A minibinder for an SCP2 domain-containing protein

The target, an SCP2 domain-containing protein from Actinomycetes: MGFKDSAEVTKYIGGIFETAFEDEEIGPKLVATGLVVAFDFSDPEALVVIDMANKSVREGLEGGSPPTATMSMTAETGNGYWQGKVNLPLAMAKKKIKVDGNVASLLKLAPLGKKLYPSYIERLKNDGRDDLLV

The starting binder, 65 residues long: SVEGLLSDNLPLIKAHPGFAELVFFLADEYEKAENDGEVSEEDRAIIRRFIKGILRALIRVIKAQ

The site is mostly helical, with one stretch of the target running from V86 to K94 and another from V103 to K114. It offers nonpolar surface, including P89, L90, A93, L107 and P111, alongside the lysines K94, K108 and K114. The binder meets it with helices 2 and 3. All structures and outcomes here are a model's predictions, not laboratory measurements. Each step alters the current lead, the highest-ranked design so far.

1. What does K32L/I51E do to the starting design? The variant ranks lower and is set aside. Binder K32, on helix 2, sits near the like charge of target K114, while I51, on helix 3, rests against target P89. After the change, the binder cannot be placed reliably. Putting a carboxylate against proline may cost more than removing the repulsion gains, but the effects cannot be separated.

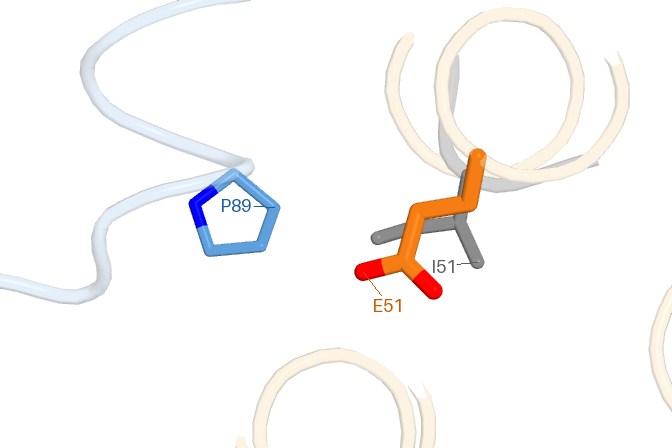
I51E is shown near target P89, with the old side chain gray, the new one orange and the target residue blue. Throughout, dashed lines are the polar contacts of just the one model drawn; a bond that most other predictions lack is treated as absent in the text.

2. How does F19W, on helix 2, fare? It is predicted to strengthen binding and becomes the current lead. Phenylalanine lies against target K108, and tryptophan keeps that contact while also reaching target A104. The larger ring probably covers more of the nonpolar surface formed by the alanine's methyl group and the lysine's hydrocarbon stem.

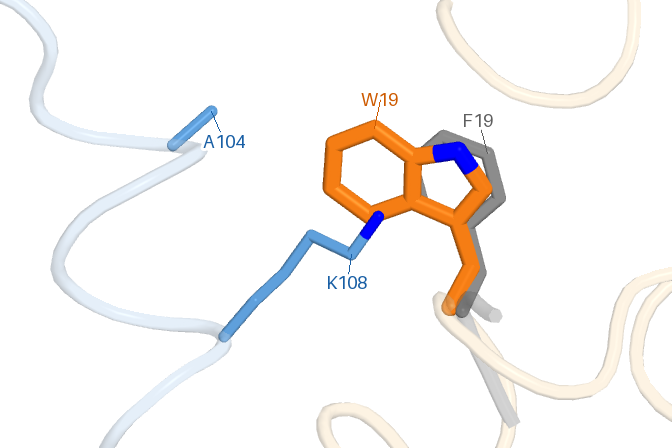
F19W is shown with target A104 and K108.

3. What comes of A57M, on helix 3? The design ranks higher, and M57 is carried forward. Alanine has no consistent contact with the target, whereas methionine extends to target A104. Elsewhere, binder L26 meets target P89, and binder I46 resumes its starting contact with target A93. A long, flexible, nonpolar side chain plausibly fills a gap and helps the helices settle.

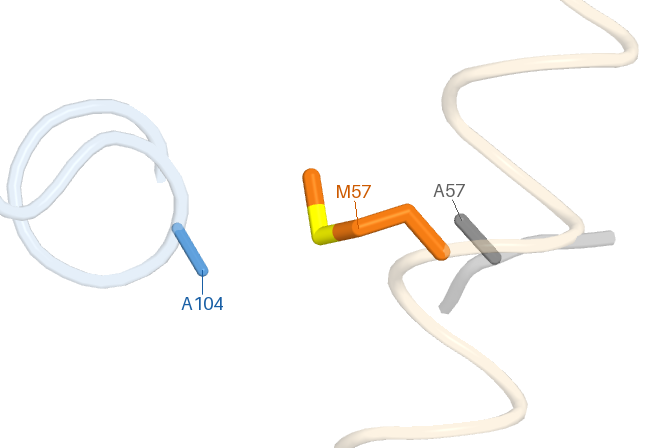
A57M appears beside target A104.

4. And if the ring at position 19 changes through W19Y? The variant is predicted to bind worse, so tryptophan stays. Tyrosine holds on to target K108 but loses target A104. Both phenylalanine and tyrosine fall short of that alanine, which suggests that the reach of tryptophan's fused rings is what matters.

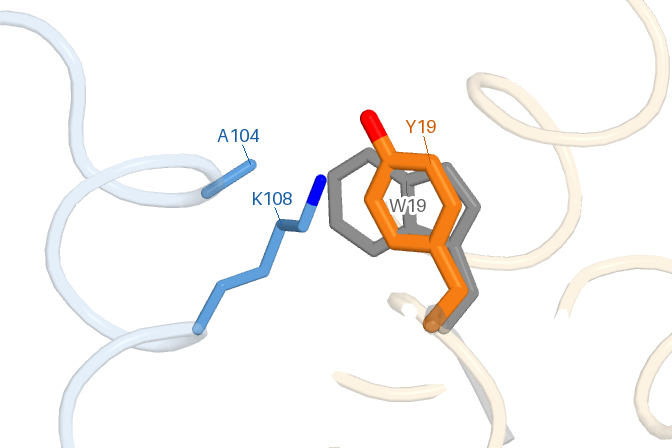
W19Y is drawn with target A104 and K108.

5. What is the effect of E21L, on helix 2? It is predicted to weaken binding, and E21 remains. Glutamate and leucine both lie against target P111, so the contacts do not explain the difference. One possibility is that a negative charge suits this lysine-rich region even without a direct salt bridge.

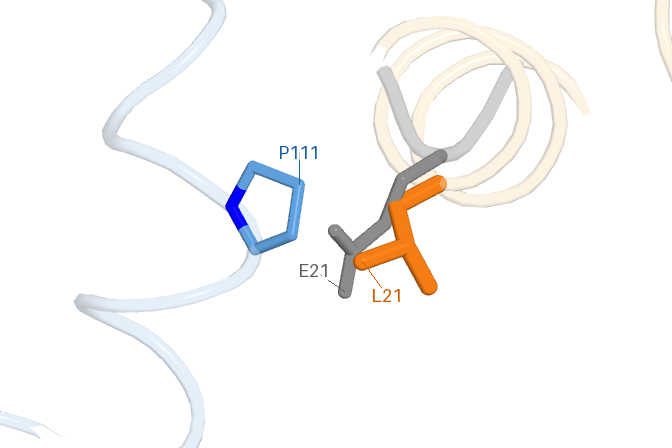
E21L is seen next to target P111.

6. Where does R44K/I46A, on helix 3, leave the design? It ranks higher, and both substitutions enter the current lead. Neither residue at binder position 44 steadily engages the target, and A46 only grazes target A93, where isoleucine makes full contact. Meanwhile, binder V39, in a loop, gains target L90, and binder I54 gains target L107. Less bulk may let the binder seat differently, though neither substitution can be credited alone.

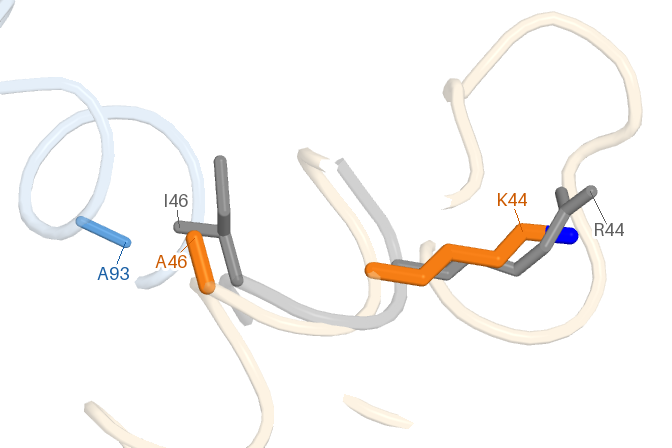
R44K/I46A is shown with target A93.

7. How does the complex respond to L26K, on helix 2? The substitution is predicted to destabilize it greatly, and L26 is retained. Leucine sits against target P89, while the lysine variant yields no dependable arrangement of the two proteins. A likely reason is that a charged group must shed water to occupy this spot, and proline's nonpolar ring offers nothing in return.

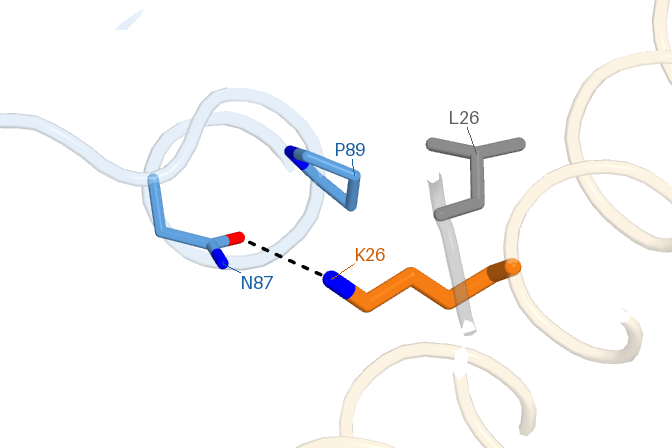
L26K appears with target N87 and P89.

8. What about E29Q/F50L, which alters helices 2 and 3 together? The ranking is about the same, and the current lead stands. Like glutamate, binder Q29 touches target N87 and P89 and makes a backbone hydrogen bond with N87; it also adds a hydrogen bond to the backbone of target L88. Binder L50 covers target P89, M92 and A93, as phenylalanine does. Both substitutions may be tolerated, or their effects may cancel.

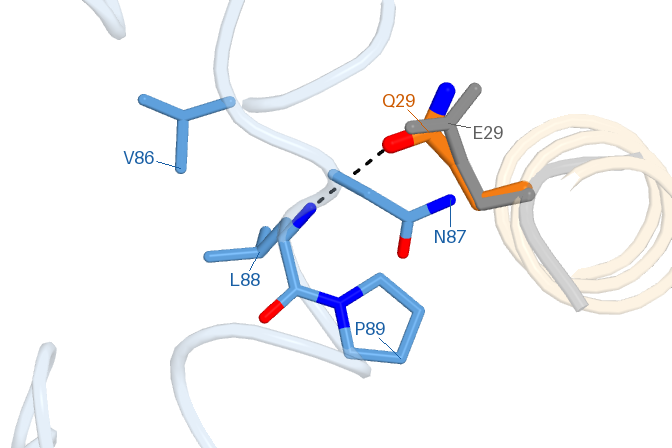
E29Q is drawn among target V86, N87, L88 and P89.

9. What follows from A33G, on helix 2? The design ranks far lower, so alanine is kept. A33 only brushes target N87, and glycine makes no lasting contact. Around it, binder E29 loses its packing against target N87, binder V39 leaves target L90, and binder D43 shifts its packing from target K94 to L90. Glycine's flexibility may loosen the helix in this particular sequence, disturbing nearby contacts.

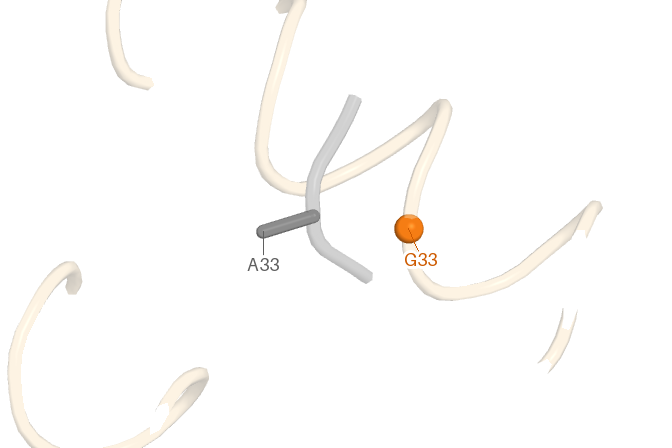
A33G is shown with the old binder laid onto the new pose and no target residue close enough to draw.

10. How does I47W/I51L, on helix 3, compare? It is predicted to diminish binding sharply and is dropped. Binder W47 still meets target P89 and L90, but L51 loses isoleucine's contact with P89. A new hydrogen bond from binder E29 to target N87 evidently does not compensate. Crowding by tryptophan, the lost contact at 51, or both could be responsible.

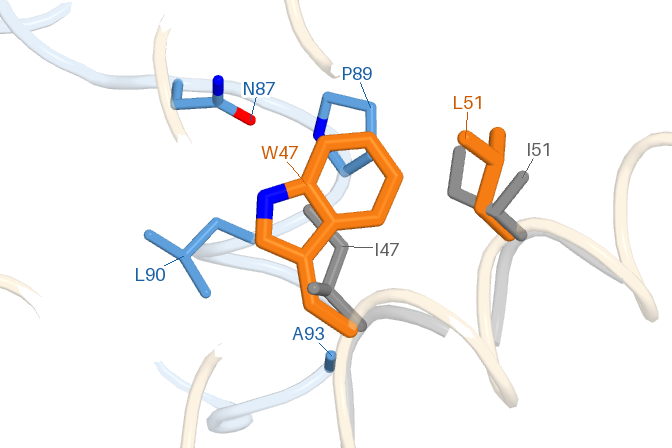
I47W/I51L is seen with target N87, P89, L90 and A93.

11. What happens with F25V, on helix 2? The variant ranks lower, leaving F25 in place. Phenylalanine spans target A110, P111 and K114, whereas valine no longer reaches A110. Binder L22 picks up target P111 and binder E29 forms a hydrogen bond to target N87, without making up the loss. Valine is probably too short here, and its branching near the backbone also suits helices less well.

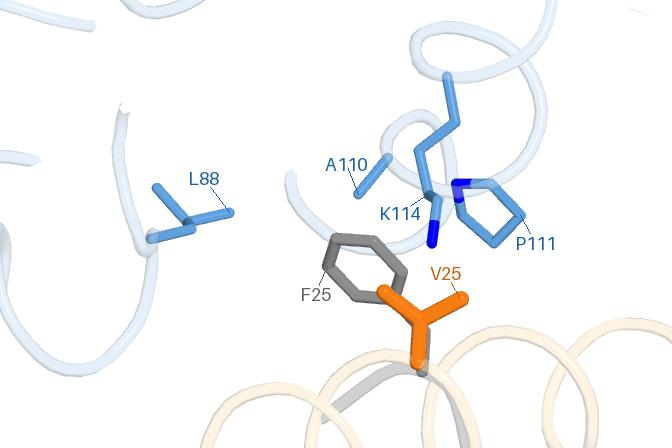
F25V appears with target L88, A110, P111 and K114.

12. Which way does G18Y/A46G move the design? It is predicted to bind worse, and neither substitution is kept. On helix 2, G18 scarcely meets target K108, while tyrosine lies against it and makes a backbone hydrogen bond with it. Binder position 46 still only skims target A93, and binder L26 loses target P89. A glycine within helix 3 may cost more than the tyrosine adds, though the pairing leaves the cause open.

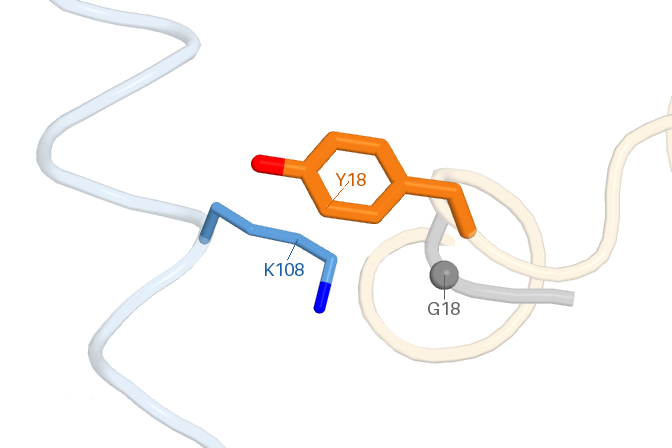
G18Y is drawn beside target K108.

13. What does I51M bring? It is predicted to stabilize the complex and joins the current lead. Both side chains touch target P89, so no new partner accounts for the gain. Unbranched methionine may simply fit the proline ring more comfortably. Glutamate and leucine at this position appear only in paired substitutions, which makes this the cleanest comparison.

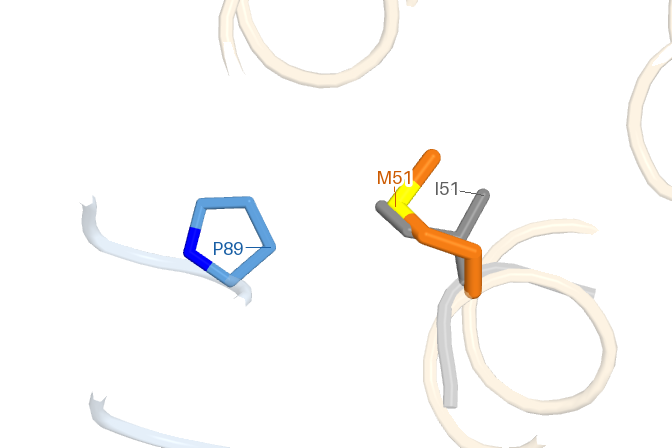
I51M is shown next to target P89.

14. How does E34M/I47L turn out? The pair is predicted to boost binding, and both substitutions are carried forward. Binder position 34, on helix 2, has no regular target partner before or after, and L47 meets target P89 and L90 just as isoleucine does. The contacts leave the gain unexplained. Leucine's shape could help, as could an effect of M34 within the binder.

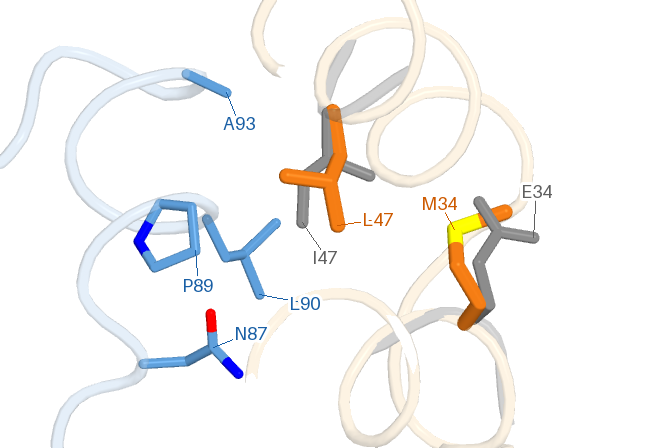
E34M/I47L appears with target N87, P89, L90 and A93.

15. What results from F25Y/A33G? The ranking is essentially unchanged, as is the current lead. Binder Y25 keeps phenylalanine's contacts with target A110, P111 and K114. Binder A33 now rests on target L90, whereas G33 merely grazes target N87, and binder E29 again loses its packing against N87. The large penalty of step 9 does not recur, so the cost of glycine seems to depend on the surrounding sequence.

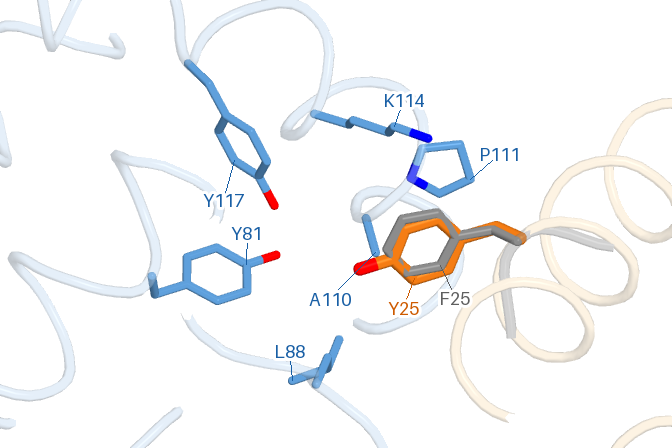
F25Y is drawn with target Y81, L88, A110, P111, K114 and Y117.

16. And what of A15S/F25Y? It ranks about level with the current lead and is not adopted. Binder position 15, on helix 1, makes no steady contact either way. Y25 again covers target A110, P111 and K114, while binder M51 loses target P89. Together with step 15, this suggests that position 25 accepts either ring, although tyrosine is never tested alone.

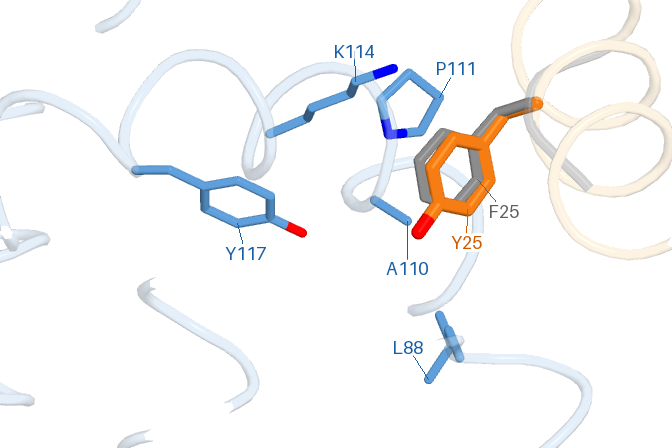
F25Y is seen with target L88, A110, P111, K114 and Y117.

The best design overall comes from step 14. It carries F19W/E34M/R44K/I46A/I47L/I51M/A57M, ranks far higher than the start and has a confidently predicted interface.

Its sequence: SVEGLLSDNLPLIKAHPGWAELVFFLADEYEKAMNDGEVSEEDKAALRRFMKGILRMLIRVIKAQ

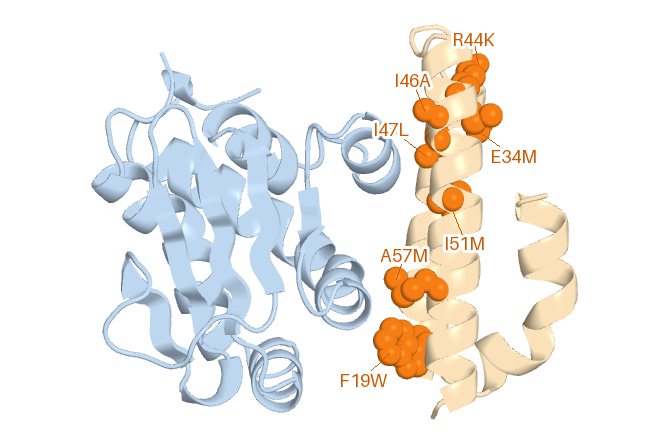
The whole final complex is shown with the target pale blue, the binder pale orange and the side chains that differ from the start as orange spheres.

What, then, does this target want from a binder? The predictions favor well-fitted nonpolar side chains around target P89, L90, M92 and A93, supplied by binder L26, A33, V39, L47, F50 and M51. Methionine is preferred to isoleucine at 51, and leucine may serve at 50. Polar contacts border this patch: binder E29 makes a backbone hydrogen bond with target N87, as glutamine also can, and binder D43 forms a salt bridge with target K94.

Along the other stretch, the predictions favor reach. Tryptophan at binder position 19 spans target A104 and K108, and methionine at 57 joins binder L58 against A104. Binder L22 and I54 cover target L107, while an aromatic ring at binder position 25 lies across target A110, P111 and K114. Beside it, glutamate is preferred to leucine at 21.

The predictions argue against lysine at binder position 26, a smaller ring at 19 and valine at 25, and glycine at 33 is a risk that varies with context. Paired substitutions also cast doubt, less directly, on tryptophan at 47, glutamate or leucine at 51 and glycine at 46. An added hydrogen bond is no assurance of a higher rank, and the favored designs appear to owe more to nonpolar side chains of suitable length and shape.